An aspartate flanked by leucines marked this site on the bacterial XisI protein, the target of a designed nanobody. All structures and outcomes here were predicted computationally, and none was tested by experiment.

Target sequence: MEKIVTCYQTCIKRVLSAYQELNTEWSKVELIFDDEHRHYMAYRVGWFKHKRIHFCLVHIDICDDMVIIQANNTEDLIDENLITQGIPSDKICLGLLPPDVRKSVGWANQTG

Starting nanobody: ELQLVESGGGLVQAGGSLTVSCAASGFTIRNSYMGWSRQAPGKERELVAMIKIRGTISYADTVEGRFTISRDNAKNTLYLQMNSLKPEDTAMYYCVAIAKVRIGFGLQQAPYWGQGTQVTVSG

Folding the sequences together gives this model.
Amino acid sequence: MEKIVTCYQTCIKRVLSAYQELNTEWSKVELIFDDEHRHYMAYRVGWFKHKRIHFCLVHIDICDDMVIIQANNTEDLIDENLITQGIPSDKICLGLLPPDVRKSVGWANQTG
Amino acid sequence: ELQLVESGGGLVQAGGSLTVSCAASGFTIRNSYMGWSRQAPGKERELVAMIKIRGTISYADTVEGRFTISRDNAKNTLYLQMNSLKPEDTAMYYCVAIAKVRIGFGLQQAPYWGQGTQVTVSG
């Protein structure tokens, strides 16, 4: 369990760190890695003239031995990027459906 | 703007077949996770089939082998072919999309649901 979780954390950080290169003249990408509570996020933050730029690009959690994509507001296929880094496809689920709804399709049983 | 409109529901005898469809507008189903859920009277909504962006398909155990999900990207339409129908399949069937919509300076991925189409299996 713990070794698998550390492996997932490394893979997630690699995927999210690629977004650091997406800074623009008016915005930057901020990475938020919380290993203790297993939350991993990338946010775009900035200003275009007087208009606020602030939104989540990606939010990934680890719950038990599952990787949950809570948000993917990018053009990329984050689940595919995680698979390329070594996370098994059956260990990745989308957090955009209620847990009870997705249980019936064999996407892992998890609380979050 | 974003809409999912189900159709094709109706009354069918046990052992029969029926295809329901979901016409999508305001987004491209090719770039979305698409699925079908159902809710029977007195029961919680359950996902019965899902197709991922790259085409991987998953089914609930209760429908595997009997139901087939498919999509027509050119028509922007999702289908559920239901064979060997049982009275237990009686439910309101809902299309669901996990789609990306452009909002302001970025995208937002969120779940979207249709209004549903009723399937009633008698006998």
């Amino acid at each position: 369990m713990e070794k698998i979780v550390t492996c997932y954390q490394t893979c997630i950080k690699r995927v999210l760190s690629a977004y650091q290169e997406l800074n623009t003249e008016w915005s930057k990408v901020e990475l938020i890695f919380d290993d203790e509570h297993r939350h991993y996020m990338a946010y775009r933050v900035g200003w275009f003239k007087h208009k606020r730029i602030h939104f989540c690009l990606v939010h990934i959690d680890i719950c038990d031995d599952m990787v949950i994509i809570q948000a993917n507001n990018t053009e990329d296929l984050i689940d595919e990027n995680l698979i390329t880094q070594g996370i098994p496809s059956d260990k990745i689920c989308l957090g955009l459906l209620p847990p009870d709804v997705r249980k019936s399709v064999g996407w892992a049983n998890q609380t979050g | 703007e974003l809409q999912l409109v189900e159709s094709g529901g109706g009354l069918v005898q046990a052992g029969g077949s029926l295809t329901v469809s979901c016409a999508a507008s305001g987004f491209t189903i090719r770039n979305s996770y698409m699925g079908w859920s159902r809710q029977a009277p007195g029961k919680e909504r359950e996902l019965v089939a899902m197709i991922k962006i790259r085409g991987t398909i998953s089914y609930a155990d209760t429908v595997e082998g009997r139901f087939t999900i498919s999509r027509d990207n050119a028509k922007n339409t999702l289908y559920l072919q239901m064979n060997s129908l049982k009275p237990e399949d009686t439910a309101m069937y809902y299309c669901v999309a996990i789609a990306k919509v452009r909002i302001g300076f970025g995208l937002q991925q969120a779940p979207y649901w249709g209004q549903g189409t009723q399937v009633t299996v008698s006998g």

That aspartate, target Asp79, hydrogen-bonded to binder Tyr33. The nanobody's CDR3 loop lay across the target's polar Asn72–Asp76 loop and its Leu94, Leu96 and Leu97, while framework Leu47 met target Val101 and Val105. Each variant carried substitutions in the binder and was compared with the baseline, the best design up to that point.

The first variant combined p.Lys100Gln and p.Gln108His in CDR3. Lys100 had hydrogen-bonded to the backbone of target Thr74 and Asp76, whereas Gln108 only grazed target Asn73. The modelled interaction got weaker. No reliable binding geometry emerged, but lysine's charge probably suited that acidic loop.

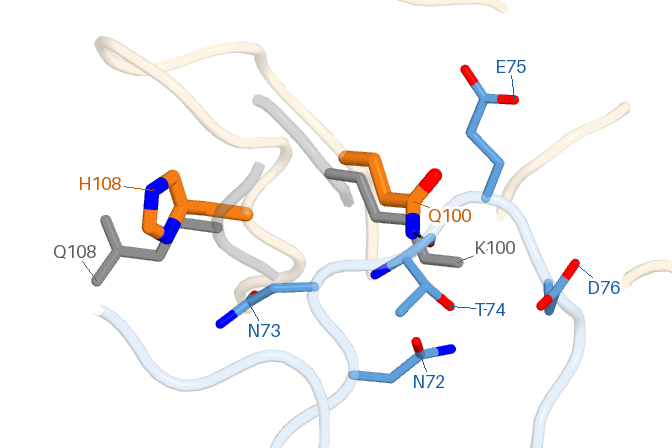
Substitutions p.Lys100Gln and p.Gln108His beside target Asn72–Asp76, with old side chains gray, new ones orange and target residues blue. Only one of the repeated predictions is pictured each time, with dashes for its possible hydrogen bonds; the text goes by what most predictions agree on, which may be fewer bonds.

Next, p.Tyr33Arg in CDR1 accompanied p.Gln109Ile in CDR3. Tyr33 had touched target Asp79 and Leu94; Gln109 had hydrogen-bonded to the target's Asn72 backbone and rested against its Leu96. The pair was predicted to be severely damaging. The binder could not be placed confidently, perhaps because isoleucine's side chain cannot hydrogen-bond.

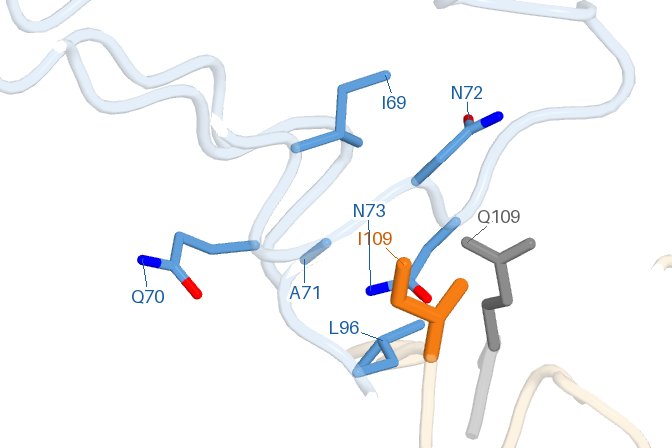
Substitution p.Gln109Ile, overlaid on the earlier pose, near target Asn72, Asn73 and Leu96.

In CDR3, p.Val96Thr and p.Phe105Asn replaced a valine that brushed target Leu97 and a ring lying against target Phe48, Lys51 and Ile53. The predicted effect was negative. The new contacts were uncertain, though asparagine seemed a poor match for that largely hydrophobic patch.

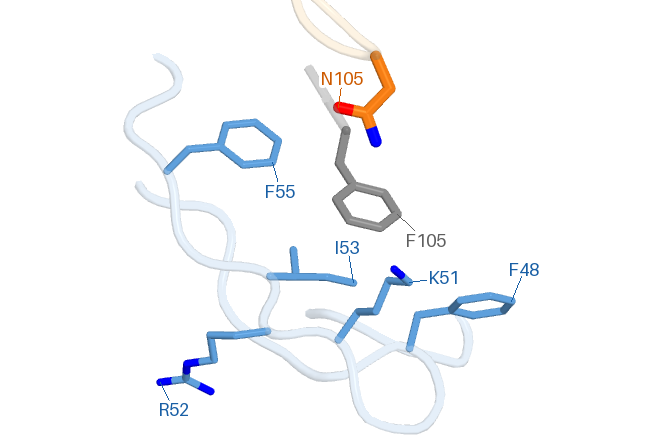
Substitution p.Phe105Asn near target Phe48, Lys51 and Ile53.

Another variant joined p.Arg54Met in CDR2 with p.Leu107His in CDR3. Arg54 had contacted target Leu77 and Glu80, and Leu107 had covered target Asn73–Glu75. The modelled interaction became much weaker, with no dependable pose. Losing either a favorable charge or leucine's fit could have been responsible.

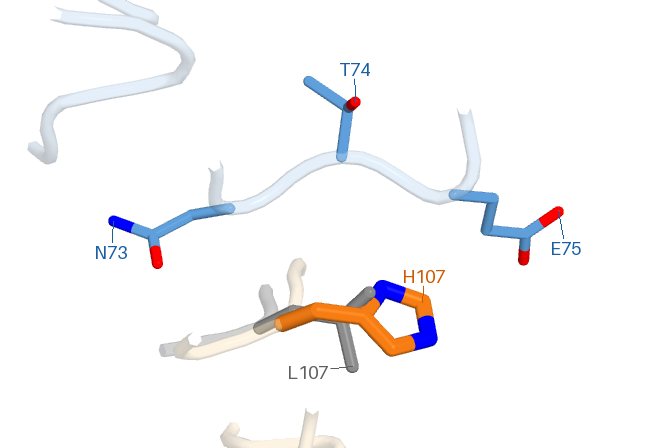
Substitution p.Leu107His beside target Asn73, Thr74 and Glu75.

With p.Phe105Lys and p.Gln109Leu, the changes fell on the ring against target Phe48 and the amide bonded to target Asn72. They were predicted to destabilize the complex greatly. The arrangement was unresolved; plausibly, a charge now faced a greasy surface and a hydrocarbon faced polar backbone.

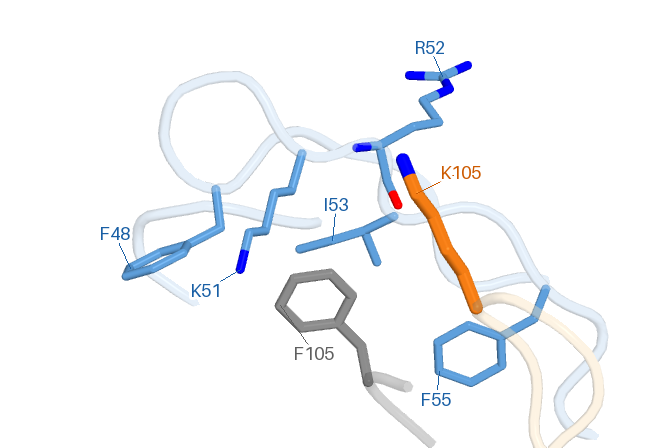
Substitution p.Phe105Lys, overlaid on the earlier pose, near target Phe48, Lys51 and Ile53.

Substitutions p.Tyr33His and p.Leu107Val shortened the side chains meeting target Asp79 and Asn73–Glu75, respectively. The modelled interaction weakened. His33 still touched target Leu94 but lost the Asp79 hydrogen bond, and Val107 scarcely reached the loop. Shorter reach apparently outweighed a new contact between framework Arg45 and target Val101.

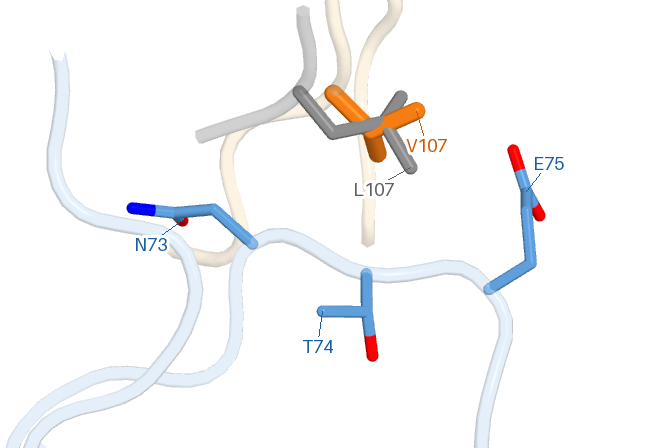
Substitution p.Leu107Val beside target Asn73, Thr74 and Glu75.

The pair p.Phe105Asp and p.Gln109Tyr revisited the contacts with target Phe48 and Asn72. Its predicted effect was strongly negative. No trustworthy pose remained, but aspartate would be costly to bury against hydrophobic residues, and tyrosine may have fitted poorly in glutamine's place.

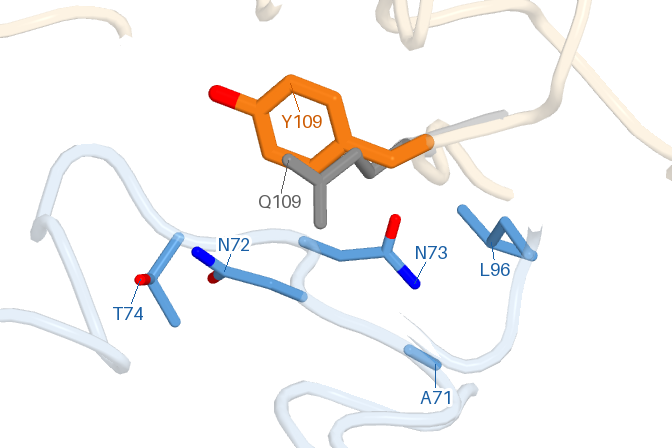
Substitution p.Gln109Tyr near target Asn72, Asn73 and Leu96.

Then p.Ile98Tyr came with p.Gln109Leu. Ile98, in CDR3, had nestled among target Leu94, Leu96 and Leu97, and Gln109 had bonded to target Asn72. This variant was predicted to be highly damaging. Its placement was uncertain; a rigid ring might have crowded the leucines while a hydrogen bond was lost.

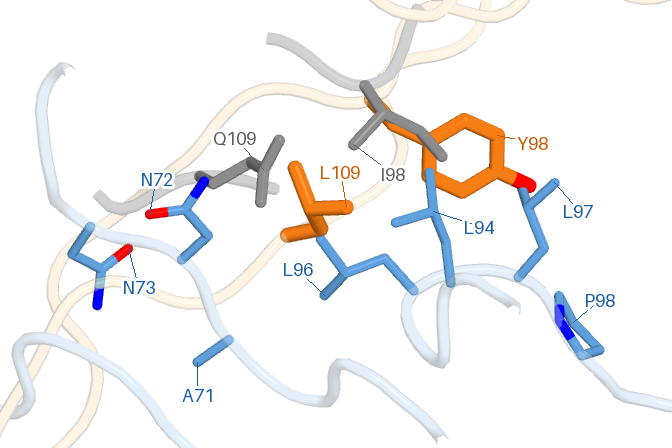
Substitutions p.Ile98Tyr and p.Gln109Leu, overlaid on the earlier pose, near target Asn72, Leu94, Leu96 and Leu97.

The same partners of the target's leucines and Asn72 were altered by p.Ile98Trp and p.Gln109Gly. A far weaker modelled interaction resulted, without a reliable geometry. Excess bulk at one position and a missing side chain at the other were both plausible causes.

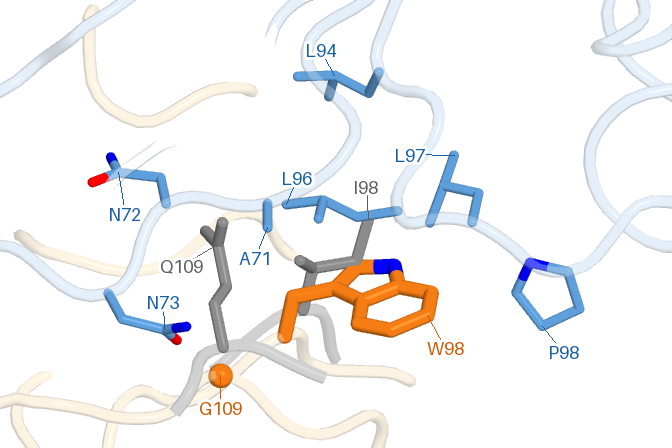
Substitutions p.Ile98Trp and p.Gln109Gly near target Asn72, Leu94, Leu96 and Leu97.

In CDR2, p.Ser58Thr changed a residue skimming target Val105 and Trp107, alongside p.Gln109Glu opposite target Asn72. The pair was predicted to be tolerated, with little net change, and the baseline stayed. Thr58 rested on Val105, while Glu109 kept its packing but lost the bond to the Asn72 backbone. Small gains and losses may have cancelled.

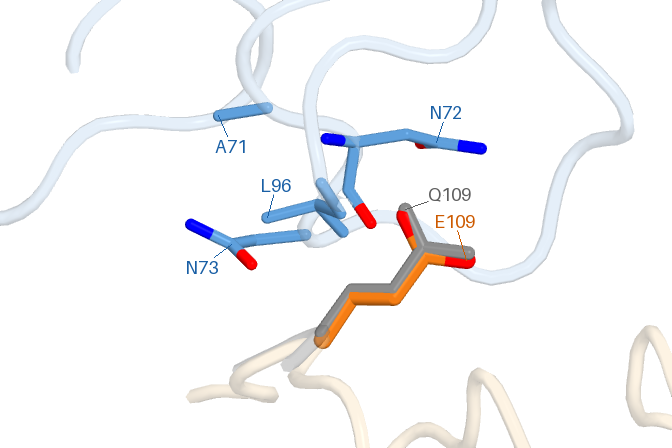
Substitution p.Gln109Glu near target Asn72, Asn73 and Leu96.

Further along CDR3 came p.Ala110Gly and p.Pro111Leu. Ala110 had lacked a steady partner, and Pro111 had touched target Leu96. The modelled interaction got stronger, and this became the baseline. Gly110 grazed Leu96, Leu111 reached target Pro98, and binder Met50 met target Leu97. A more flexible loop may have settled better over this hydrophobic stretch.

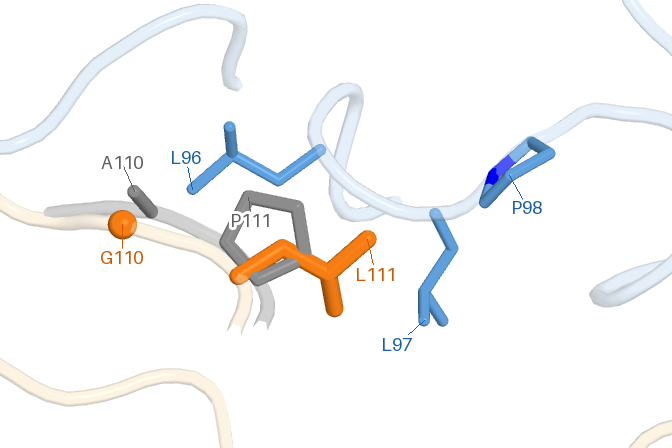
Substitutions p.Ala110Gly and p.Pro111Leu beside target Leu96, Leu97 and Pro98.

On that background, p.Ile53Pro in CDR2 was paired with p.Gln109Glu, at positions contacting target Leu77 and Asn72, respectively. The combination was predicted to be advantageous, and both were carried forward. Both new residues preserved the old contacts, and binder Tyr33 added packing against target Asp79. Proline may have stiffened CDR2, but its contribution was not isolated.

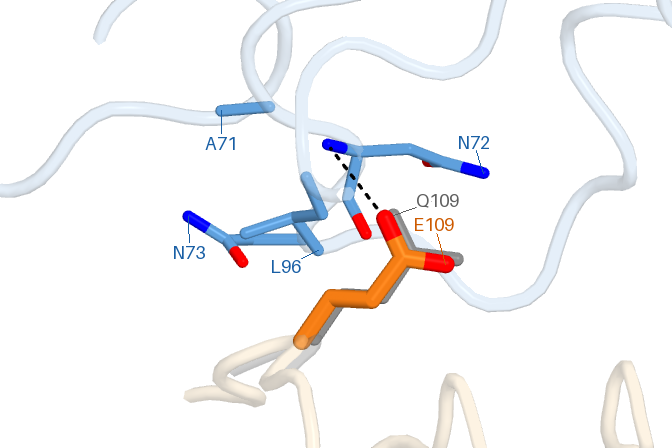
Substitution p.Gln109Glu beside target Ala71, Asn72, Asn73 and Leu96.

Substitutions p.Tyr33Arg and p.Arg102Tyr exchanged the tyrosine on target Asp79 and a CDR3 arginine salt-bridged to target Glu75. The predicted effect was sharply negative. Arg33 formed a salt bridge with Asp79 and Tyr102 hydrogen-bonded to Glu75, but binder Ile98 lost target Leu94. The new charge pair apparently could not make up for the old one and the ring's packing.

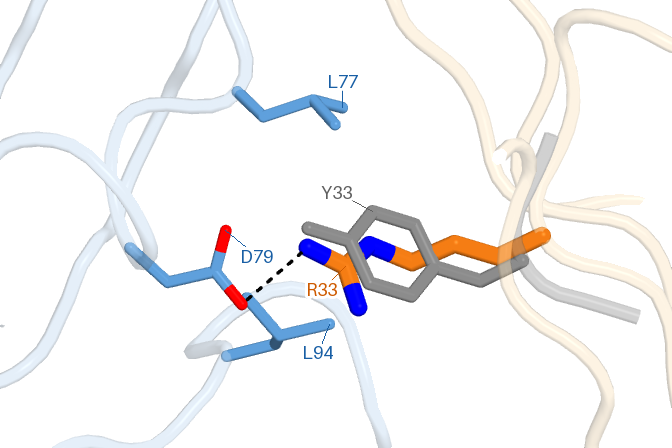
Substitution p.Tyr33Arg among target Leu77, Asp79 and Leu94.

Two tryptophans entered through p.Lys100Trp and p.Glu109Trp, replacing residues bonded to the target backbone at Thr74 and Asp76, and at Asn72. They were predicted to destabilize the complex. Trp109 hydrogen-bonded to the backbone of target Asn72 and Thr74 and reached target Leu77, but Trp100 found no steady partner, which suggested that lysine was missed.

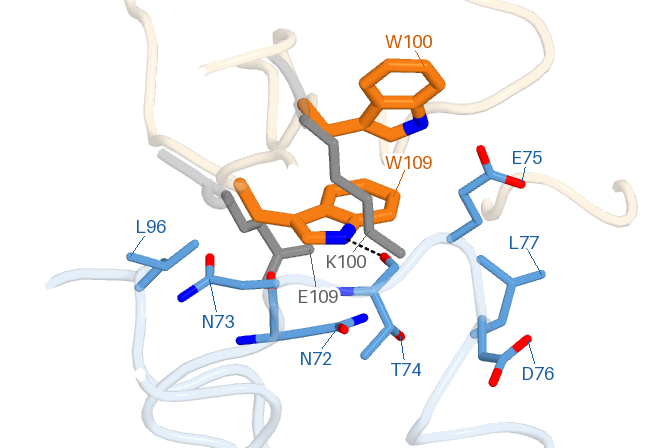
Substitutions p.Lys100Trp and p.Glu109Trp near target Asn72–Leu77 and Leu96.

Next were p.Asn31Asp, at a CDR1 position without steady contact, and p.Ser58Ile, where serine now lay against target Trp107. Predicted to stabilize the complex, both joined the baseline. Asp31 remained unengaged, Ile58 leaned on target Val105, and binder Leu47 regained a backbone hydrogen bond with target Val101. Hydrophobic packing was a likely reason, though an indirect effect of Asp31 remained possible.

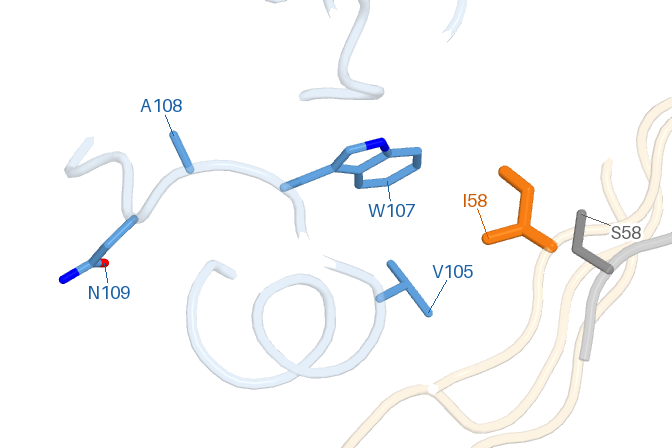
Substitution p.Ser58Ile near target Val105 and Trp107.

The pair p.Ile58Val and p.Lys100Leu altered that contact with target Val105 and the bonds to target Thr74 and Asp76. The modelled interaction grew weaker. Val58 still touched Val105, while Leu100 lay against target Asn73 and Glu75, probably a poor trade for hydrogen bonds.

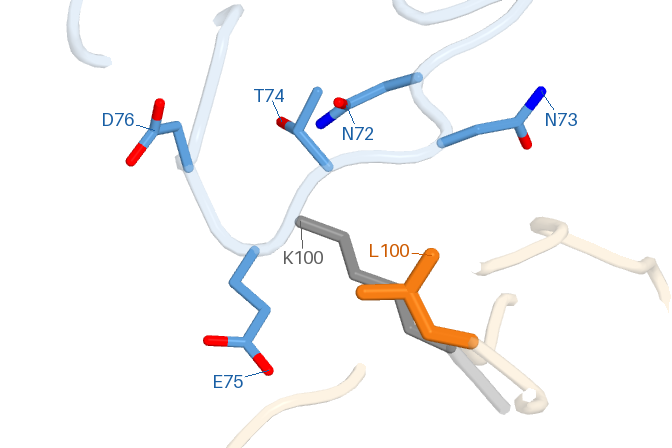
Substitution p.Lys100Leu beside target Asn72–Asp76.

Substitutions p.Pro53Ile and p.Leu111Pro restored starting residues at positions touching target Leu77 and Pro98. This was predicted to be very damaging. Ile53 kept Leu77, Pro111 contacted target Leu96 instead of Pro98, and framework Glu44 lost its packing against target Asp100. These modest shifts hardly explained so large an effect; loop shape may have mattered.

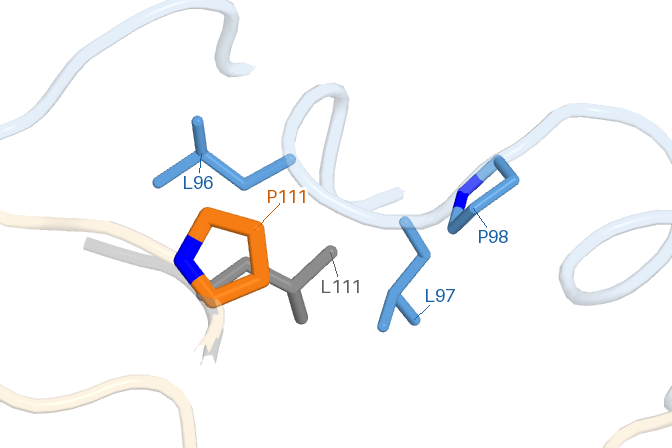
Substitution p.Leu111Pro beside target Leu96, Leu97 and Pro98.

With p.Met50Val and p.Lys100Arg, the changes involved CDR2's contact with target Leu97 and the bonds to target Thr74 and Asp76. The modelled interaction got far weaker. Arg100 kept those bonds, but Val50 lost Leu97, and framework Glu44 and Arg45 stopped packing against target Asp100 and Val101. Valine was possibly too short, although arginine could have contributed.

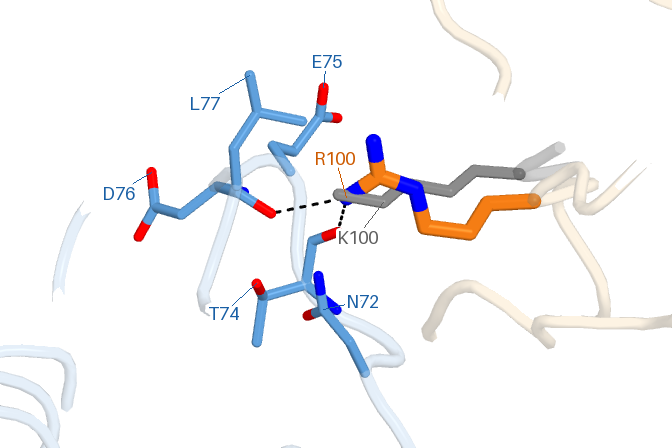
Substitution p.Lys100Arg near target Thr74, Glu75 and Asp76.

Substitutions p.Ile58Leu and p.Lys100Ser again changed the partners of target Val105 and of target Thr74 and Asp76. The predicted effect was negative. Leu58 shifted to target Trp107, and Ser100 merely brushed target Asn72, presumably lacking the reach for lysine's bonds.

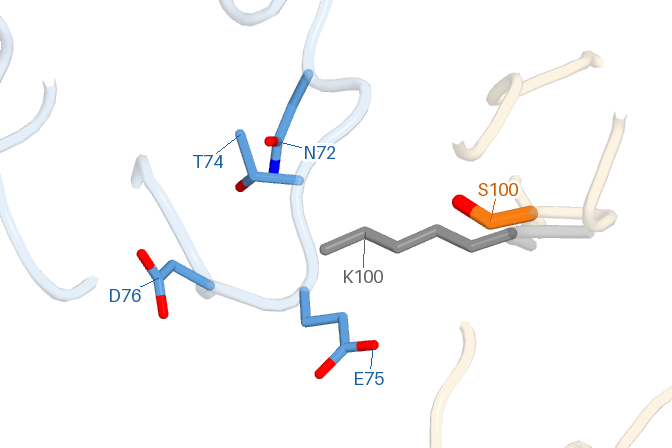
Substitution p.Lys100Ser near target Asn72, Thr74 and Asp76.

The best design therefore carried p.Asn31Asp, p.Ile53Pro, p.Ser58Ile, p.Gln109Glu, p.Ala110Gly and p.Pro111Leu. Its modelled interaction was far stronger than the starting one, and its confidently predicted interface included salt bridges from binder Lys52 and Arg54 to target Asp79 and Glu80, respectively.

Final nanobody: ELQLVESGGGLVQAGGSLTVSCAASGFTIRDSYMGWSRQAPGKERELVAMIKPRGTIIYADTVEGRFTISRDNAKNTLYLQMNSLKPEDTAMYYCVAIAKVRIGFGLQEGLYWGQGTQVTVSG

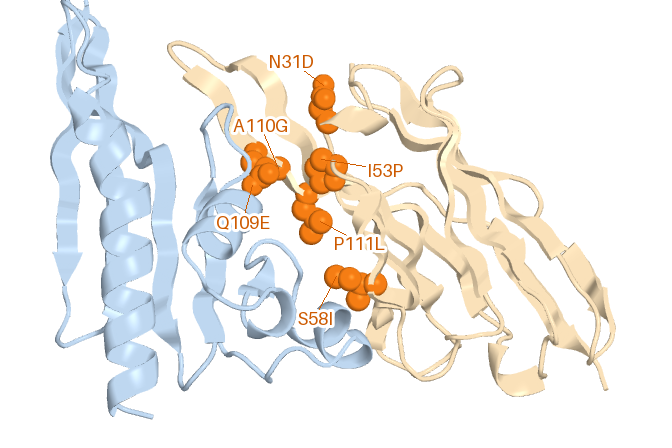
The whole final complex, with the target pale blue, the binder pale orange and side chains differing from the start as orange spheres.

Because substitutions came in pairs, preferences at single positions remained inferences. Against the target's polar features, the predictions favored binder Tyr33 on Asp79, Lys100 bonding to the acidic loop's backbone, Leu107 lying over that loop, and glutamine or glutamate at 109. Against its hydrophobic surfaces, they favored binder Ile98 and Met50 on the leucines, Phe105 on the Phe48 patch, Ile58 on Val105, Pro53 on Leu77, and Gly110 with Leu111 reaching Pro98. They disfavored variants with large rings at binder position 98, polar or charged residues at 105, hydrocarbon or aromatic side chains or glycine at 109, a shorter side chain at 50, or any tested replacement of Tyr33 or Lys100.